# Shaping an antibody Fv against SdhE

The binder covers a helix of the FAD assembly factor SdhE, the loop that follows it, a neighbouring acidic patch and part of the C-terminal tail. This SdhE comes from Alphaproteobacteria, and the binder is an antibody Fv with a heavy and a light chain.

Target sequence: MYIINNIGFFMKNEFQNKLIYRSWHRGTKELDLILGNFIENNISSMKEEEIKLYEELLASEDPEIYNWIVKLENSPNKSLDILIKKIRSYLQSNNIDVLN

Starting design: VH: QVQLQESGPGLVKPSETLSLTCTVSGGSISSSGYSWGWIRQPPGKGLEWIGSIVNLGFTLYNPSLKSRVTISVDTSKNQFSLKMNSMTAADTAVYYCARAGGYQEYNGGQYPIDYFDYWGQGTLVTVSS VL: QSALTQPPSVSGAPGQRVAISCTGSSANLRDGSYVHWYQQLPRTAPKLLIYGNDERASGVPDRFSGSQSGTSASLVITGLQPEDEADYFCQSLDSRLDAQVFGTGTKVTVL

The two are predicted to dock like this:
């Protein structure tokens, strides 16, 4: 697995570049790998409403995000659940190992 | 070897604007994967991050300073700069510029982490009436 | 703005072991967080010492080691040398604020 460092910053507007940065910079290995890999490889194919929903996800507490994605806990609404399932599917399909 | 050097006035009057420039040599400020930051240290005290420009794409600021700080870049001169409005005596400090960026290995790959690997030597800015 | 908490000072004789703690909140230092450490010799700029909790920067002797667990991180110096007398700062990321956060600093004194 290879992390493409900062390439998305040059191809996206400032808002999207900041989302990619925030996704890689949660400050823990697990969330960085989960969110950073997902958004860098999927943001170009996401619709505007999906990107806004992703921003909402990033505003949540990191332990909650981890629990929803990794521990399969329910999120607060159906729209986030759909996005979270998309994230999980991406991780599984790309063999992204979040365990230390 | 990348080197950073701060330049600007050492004395600023209260309420005036501080303007500092960091000149980068031995490497390009446009190199992908790096952030360029300003950190300050009041005499005898600890380090405070002021803000960084991330890969020339956007700027992040310390929330406590954000209302009066601007960080900008001039790629043609290989420089980035700090402006800080409304200076007070509490802003007296050594101001450092620094490069952030780096990678940690994971399963044969790398992912970005932000630590400051190159620092300027620092410039003392005194705010005095 | 929040800072990471460090003891103001620690001391030891040459050859001894000293440990420096760095404590945060769940917002800026929790299980799995990356903590970086800097050494600052008198009247010099900080220098990267440890990154990613436990990786030594180039040229750093192996008597320096780091670890992270819970809301705390630790820098350990074994075989303390006179040249290790310096200020030491930890650093982490507060992901809620998108802000780099430094510790309050620890002065290491070699007796």
């Amino acid at each position: 697995m290879y992390i493409i460092n900062n390439i998305g910053f040059f191809m996206k507007n400032e808002f999207q570049n900041k989302l990619i940065y925030r996704s890689w910079h949660r400050g823990t290995k697990e969330l960085d790998l989960i969110l950073g890999n997902f958004i860098e490889n999927n943001i170009s194919s996401m619709k505007e409403e999906e990107i806004k929903l992703y921003e909402e996800l990033l505003a949540s507490e990191d332990p909650e995000i981890y629990n929803w994605i990794v521990k399969l806990e329910n999120s607060p609404n159906k729209s986030l659940d759909i996005l979270i399932k998309k994230i999980r599917s991406y991780l599984q399909s790309n063999n992204i190992d979040v365990l230390n | 070897q990348v080197q950073l050097q701060e330049s600007g006035p050492g004395l600023v009057k209260p309420s005036e604007t501080l303007s500092l420039t960091c000149t980068v040599s031995g490497g390009s400020i446009s190199s992908s994967g790096y952030s360029w930051g300003w950190i300050r240290q009041p005499p005898g005290k600890g380090l405070e991050w002021i803000g960084s420009i991330v890969n020339l794409g956007f700027t992040l600021y310390n929330p406590s300073l954000k209302s009066r700080v601007t960080i900008s870049v001039d790629t043609s001169k290989n420089q980035f700069s700090l402006k800080m409005n409304s200076m007070t005596a509490a802003d007296t400090a050594v101001y450092y510029c620094a490069r952030a960026g780096g990678y940690q290995e994971y399963n044969g790959g790398q992912y970005p982490i932000d630590y400051f690997d190159y620092w300027g030597q620092g410039t003392l800015v005194t705010v005095s009436s | 703005q929040s800072a990471l908490t460090q003891p103001p000072s620690v001391s030891g004789a040459p050859g001894q072991r000293v440990a420096i703690s760095c404590t945060g909140s769940s917002a800026n230092l929790r299980d799995g967080s990356y903590v970086h450490w800097y050494q600052q010799l008198p009247r010099t700029a900080p220098k990267l010492l440890i990154y990613g909790n436990d990786e030594r920067a180039s040229g750093v002797p192996d008597r320096f080691s780091g670890s992270q667990s819970g809301t705390s991180a630790s820098l350990v110096i074994t075989g303390l040398q006179p040249e290790d007398e310096a200020d030491y700062f930890c650093q982490s990321l507060d992901s809620r604020l998108d802000a780099q956060v430094f510790g309050t600093g620890t002065k290491v004194t070699v007796l």

Numbering runs sequentially along each chain, not by an antibody scheme. All structures and binding effects here are computed, not measured.

At the start, heavy CDR-H2 lies against the helix around target Y21, and CDR-H3 reaches from target W24 to D97. The light chain meets target R22, the R26–K29 loop and the acidic pair E61 and D62. Each mutant is compared with the baseline, the best design so far.

## The light loops and heavy CDR-H3

How does light D31S + S95R rank against the baseline? Prediction: below it. In CDR-L3, light S95 packs against target R26 and hydrogen-bonds to D62, while light D31 only grazes target T28. The mutant has no reliable pose, but a long, positive arginine may fit poorly beside target R26.

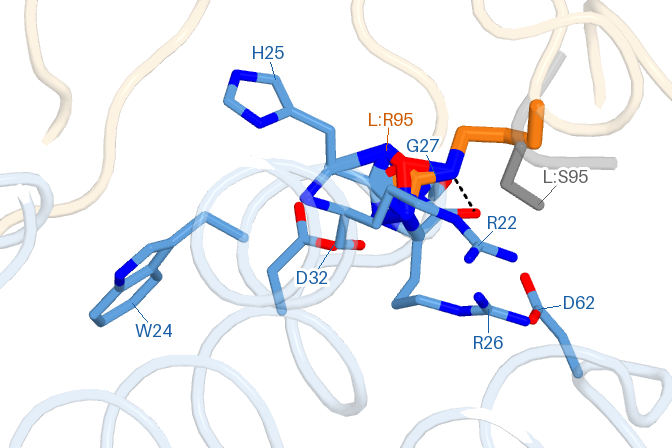
Light S95R near target R26 and D62, with the old side chain gray, the new one orange and target residues blue. These views use one predicted model apiece and draw its polar contacts as dashes; the text follows the consensus of the predictions, so the two can differ.

Does heavy Y106W + Q110Y + D114Y make a weaker binder? Prediction: yes, weaker. Heavy Y106 rests on target K29, L33 and D97, heavy Q110 brushes target I3, and heavy D114 hydrogen-bonds to target Y21. All three grow larger, and without a dependable pose none can be singled out.

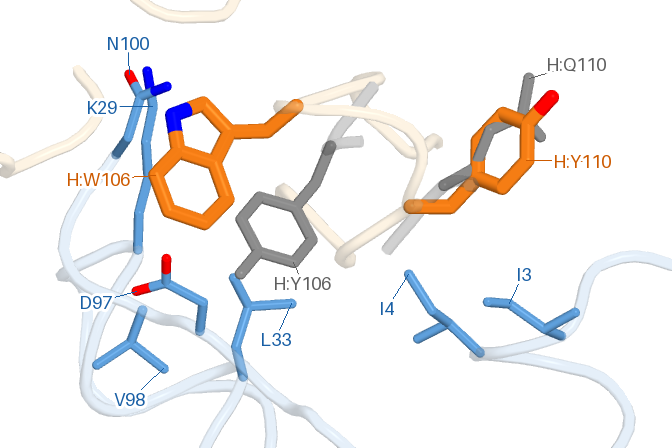
Heavy Y106W + Q110Y among target I3, K29, L33 and D97.

What is the effect of heavy N107R + G109R with light D31S? Prediction: positive. Heavy N107 hardly reaches target D97, whereas R107 forms a salt bridge with it and hydrogen-bonds to the L99 backbone. Heavy R109 contacts target I96 and the N94 backbone, where glycine had no steady partner. Light S31 still just grazes target T28.

The arginines' reach into the tail is a likely explanation, though the pose also shifts, bringing heavy N55 onto target Y2 and giving heavy D114 a hydrogen bond to target H25. This mutant becomes the baseline.

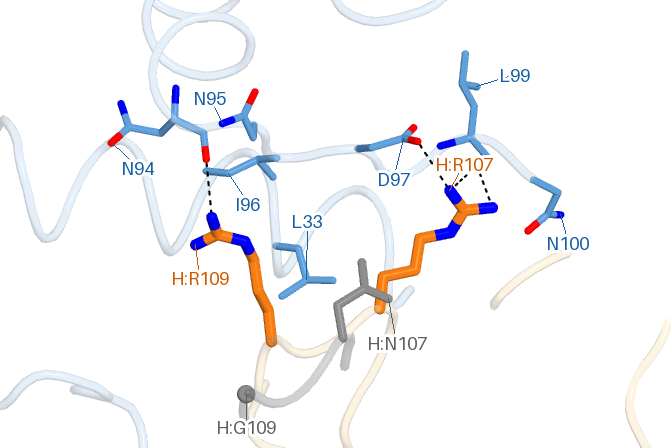
Heavy N107R + G109R beside target N94, I96, D97 and L99.

Is heavy P112L with light S31D + D98Y bad news for binding? Prediction: yes, very bad, and no trustworthy pose emerges. Heavy P112 nestles against target I4, W24 and H25, and leucine lacks its backbone constraint. Tyrosine cannot supply light D98's salt bridge to target R22. Either loss could matter.

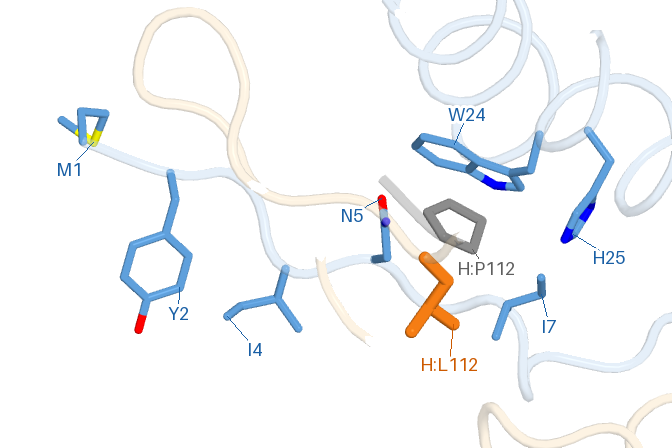
Heavy P112L next to target I4, W24 and H25.

Where does heavy N55P + R109D with light R30G rank? Prediction: far below the baseline. Heavy N55 touches target Y2, heavy R109 holds the tail, and light R30 pairs with target D62. The new pose is uncertain, but removing two positive charges near acidic regions, and adding a negative one, plausibly hurts.

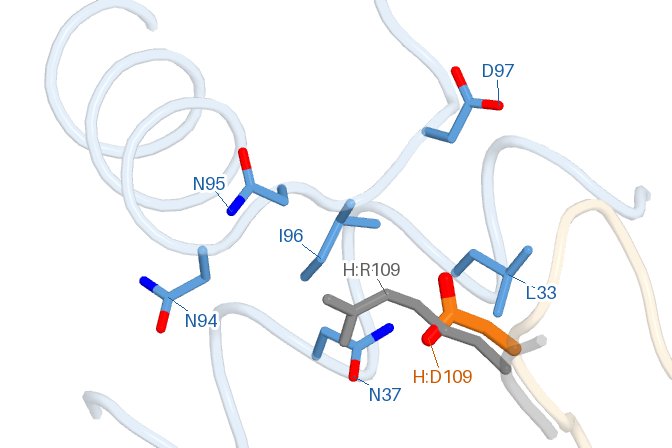
Heavy R109D near target N94, I96 and D97.

## The helix face and the CDR-H3 tip

Does heavy G33N + F58Y weaken binding? Prediction: yes, greatly. Heavy F58 spans target E14, N17, K18 and Y21, while tyrosine keeps only K18 and Y21. Heavy position 33 has no steady contact either way. Contacts with target Y2, I4 and D32 disappear elsewhere, so the trouble may extend beyond the added hydroxyl.

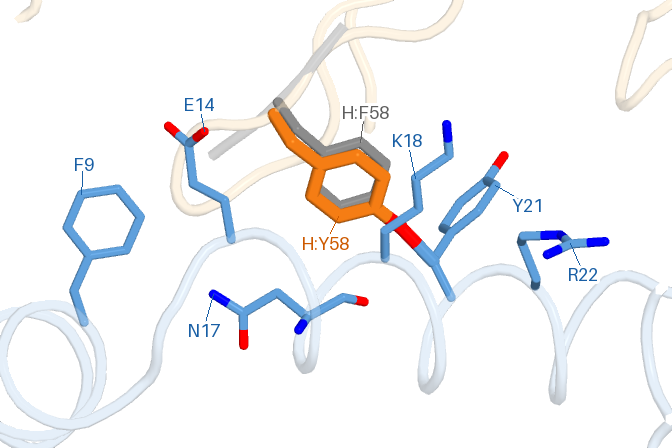
Heavy F58Y against target E14, N17, K18 and Y21.

What does heavy R109S + Q110V + Y111D do to binding? Prediction: roughly nothing. Heavy S109 trades the tail for target L33, and heavy V110, like the glutamine, makes only glancing contact. Heavy D111 keeps target L33 but leaves W24 and K29, sitting near the like-charged D32. New packing on target E30, P63 and K29 may offset the losses. The baseline stays.

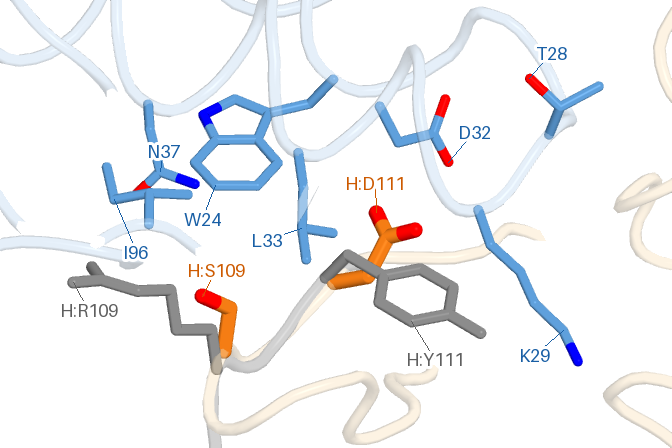
Heavy Y111D + R109S around target W24, K29, D32 and L33.

Is heavy T59H + D114F with light S95M bad news? Prediction: yes, very. Heavy T59 has no steady partner, but heavy D114 hydrogen-bonds to target Y21 and H25, and light S95 to target D62. No convincing pose is found. Bulky hydrophobic side chains probably suit neither polar site.

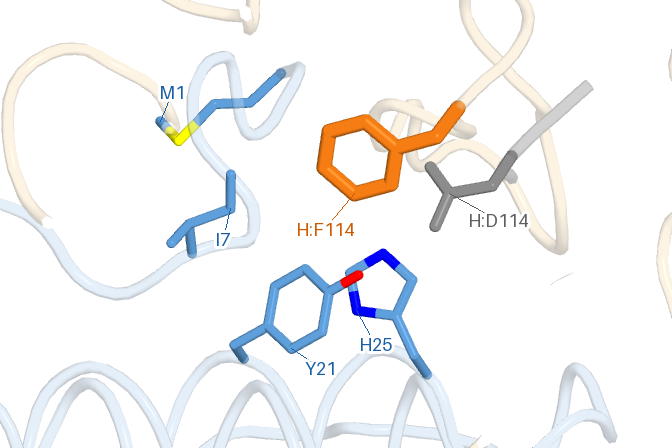
Heavy D114F beside target Y21 and H25.

How does heavy G57E + Y115P compare with the baseline? Prediction: far above it. Heavy G57 skims target E14, and the glutamate merely skims E14 and N17. Heavy position 115 makes no steady contact before or after, and heavy Y103 leaves target I4. The contacts do not explain the gain, though proline might stiffen CDR-H3. Both mutations carry forward.

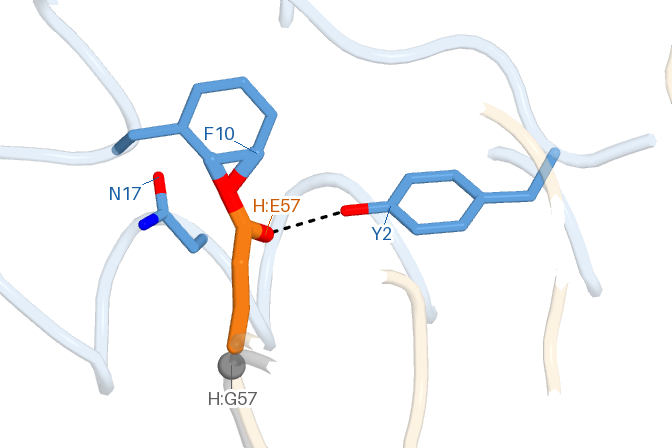
Heavy G57E near target Y2, F10 and N17.

Is heavy N55L + F58T + Y106W a weaker binder? Prediction: no, a stronger one. Heavy L55 finds a hydrophobic partner in target I4, where asparagine no longer had a steady contact. Heavy W106 keeps target K29, L33 and V98, and its larger ring adds E30. Heavy T58 retains only target K18, which heavy L60 now also touches.

The added packing may outweigh the costs: heavy Y111 leaves target W24, light R30 loses its salt bridge, and heavy K66 nears the like-charged target K18. All three mutations join the baseline.

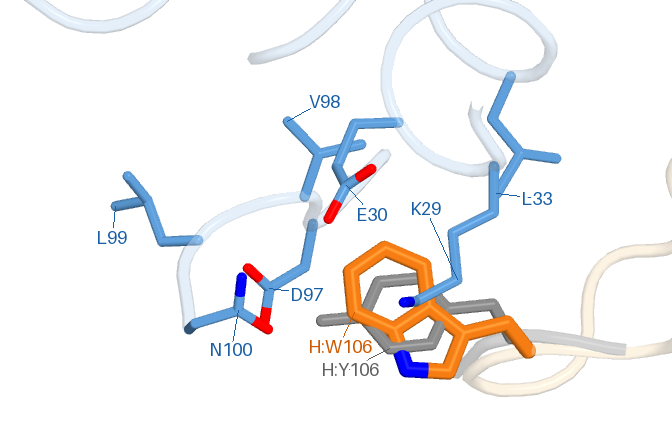
Heavy Y106W against target K29, E30, L33 and V98.

## CDR-L1 and the target's central loop

What is the effect of heavy T59N with light Y34F? Prediction: strongly negative. Heavy position 59 stays marginal, near target K18. Light F34 still lies on target G27 and T28 but loses the tyrosine's packing and hydrogen bond with D32, suggesting that the hydroxyl matters. Light R30 also leaves target P63.

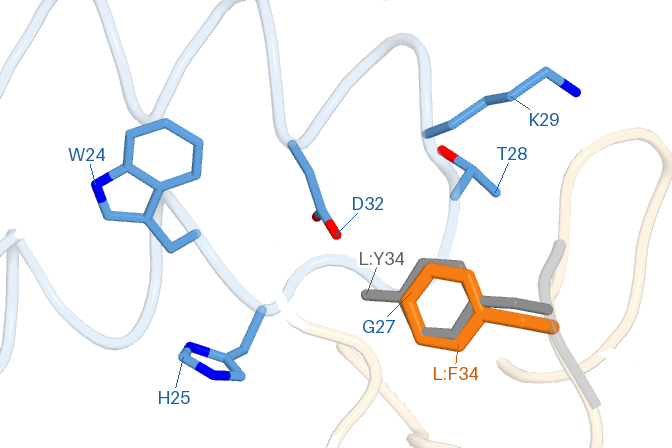
Light Y34F beside target G27, T28 and D32.

Is heavy G33R + E57K with light R30K bad news? Prediction: yes. Heavy R33 gains only a faint touch on target N5, and heavy K57 stays peripheral near target E14. Light K30 keeps target T28 and D62 and gains a salt bridge to D62, but loses P63. These small changes leave the cause unclear.

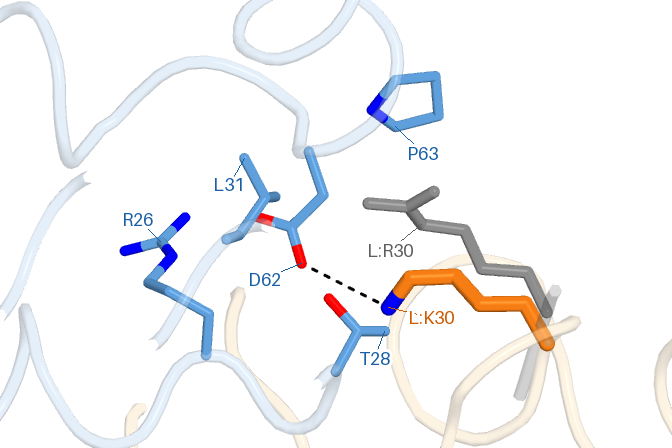
Light R30K near target T28, D62 and P63.

Where does heavy T58F + Y103H with light Y34R stand? Prediction: far below the baseline. Heavy F58 recovers its broad helix contact, and heavy position 103 has no steady partner either way. Light R34 forms a salt bridge with target D32 but abandons G27 and T28, while light G32 loses its backbone hydrogen bond to target K29. Charge pairing seems a poor substitute for a close fit to this loop.

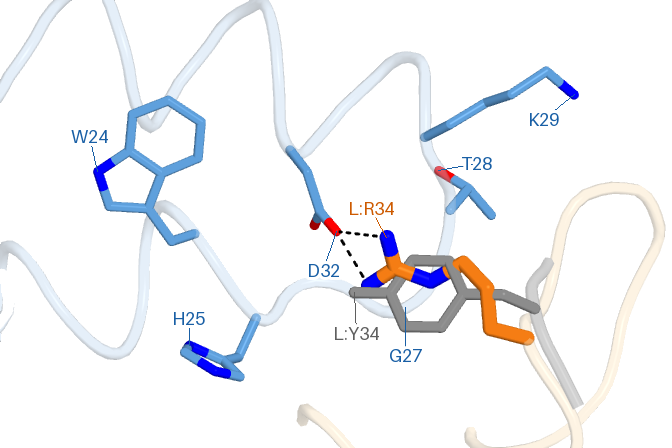
Light Y34R near target G27, T28, K29 and D32.

## The tail and the surfaces around it

Does heavy R107G + D114N with light R96E weaken binding? Prediction: yes, greatly. Heavy G107 gives up the arginine's hold on target D97 and L99. Light E96 turns a salt bridge with target E61 into a like-charge encounter. Heavy N114 preserves the hydrogen bond to target H25, so the other two are likelier causes.

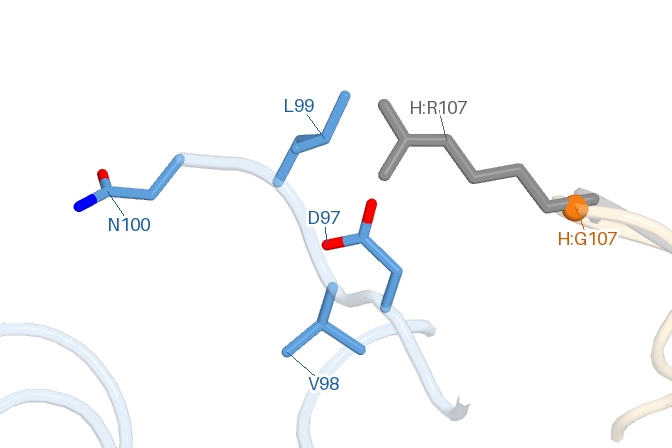
Heavy R107G beside target D97 and L99.

What does heavy Y111V with light S26E + S31D do? Prediction: negative. Heavy V111 keeps target K29 and L33 and adds D32. Light E26 loses the serine's contact with target P63, and light position 31 remains marginal. Despite gains elsewhere, heavy W106 leaves target V98 and heavy R107 loses its salt bridge, so a looser grip on the tail may be responsible.

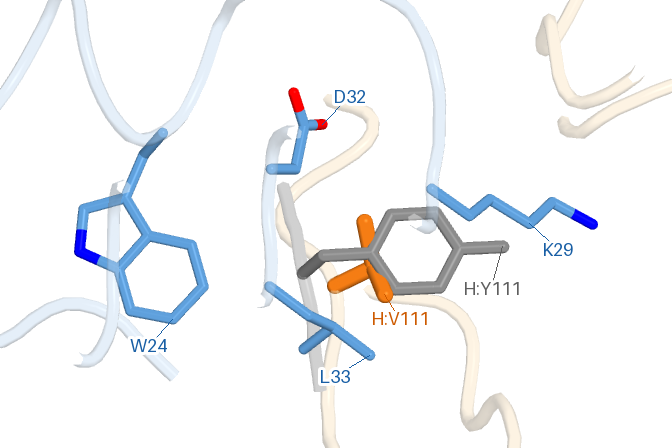
Heavy Y111V among target W24, K29, D32 and L33.

Is heavy W106Y + R109Y bad news? Prediction: yes, very. The smaller ring at heavy 106 loses target E30. Heavy Y109 keeps target I96, adds L33 and moves its backbone hydrogen bond from target N94 to N95, while heavy R107 stops packing on target D97. These modest shifts only partly explain so large a drop.

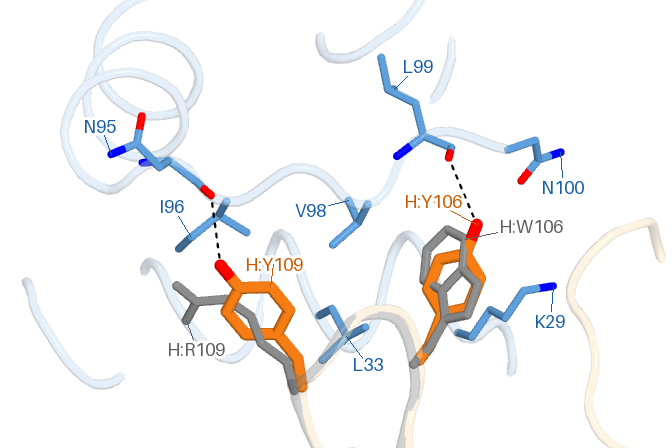
Heavy W106Y + R109Y near target K29, L33, N95 and I96.

How does heavy T59S + R107F with light Y34Q rank? Prediction: far below the baseline. Heavy S59 grazes target E14 and K18, as threonine does. Heavy F107 loses the arginine's tail contacts, and heavy W106 slips off target V98. Light Q34 trades the tyrosine's packing and bond to target D32 for a backbone hydrogen bond with G27. Both the tail and the loop appear less securely held.

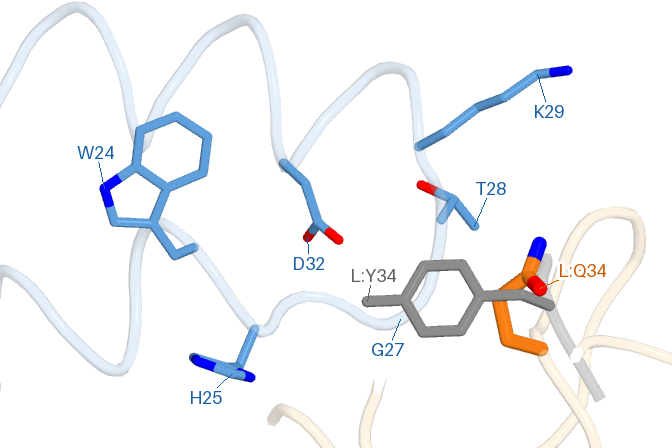
Light Y34Q beside target G27, T28 and D32.

## The whole interface

The best design carries heavy N55L + G57E + F58T + Y106W + N107R + G109R + Y115P and light D31S. It has a confidently modelled interface and is predicted to bind far better than the start.

Final design: VH: QVQLQESGPGLVKPSETLSLTCTVSGGSISSSGYSWGWIRQPPGKGLEWIGSIVLLETTLYNPSLKSRVTISVDTSKNQFSLKMNSMTAADTAVYYCARAGGYQEWRGRQYPIDPFDYWGQGTLVTVSS VL: QSALTQPPSVSGAPGQRVAISCTGSSANLRSGSYVHWYQQLPRTAPKLLIYGNDERASGVPDRFSGSQSGTSASLVITGLQPEDEADYFCQSLDSRLDAQVFGTGTKVTVL

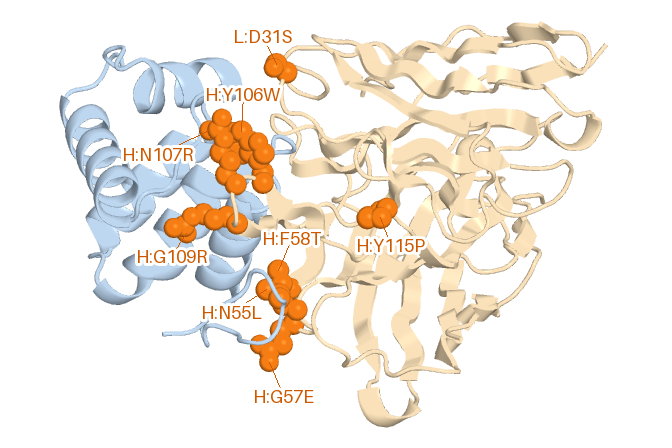
The final complex, with the target pale blue, the binder pale orange and side chains that differ from the start as orange spheres.

Mutations always came in groups, so preferences at single positions are inferences. At the target's tail, the predictions favor arginine at heavy 107 for D97 and L99, beside tryptophan at heavy 106 covering target K29, E30, L33 and V98. Arginine suits heavy 109, although a mutant with serine there holds level.

On the target's central loop, they favor tyrosine at light 34, combining a ring for G27 and T28 with a hydroxyl for D32. They also favor keeping light R30 and R96 by target D62 and E61, light D98 by target R22, and heavy P112 on target W24 and H25. Near the N-terminus and helix, heavy L55 and a small T58 are compatible with better predicted binding. Heavy E57 and P115 are favored as a pair, for reasons the contacts leave open.

The predictions argue against bulky side chains at the polar heavy 114 and light 95, against an acid facing target E61, and against giving up the light 34 tyrosine, even for a salt bridge.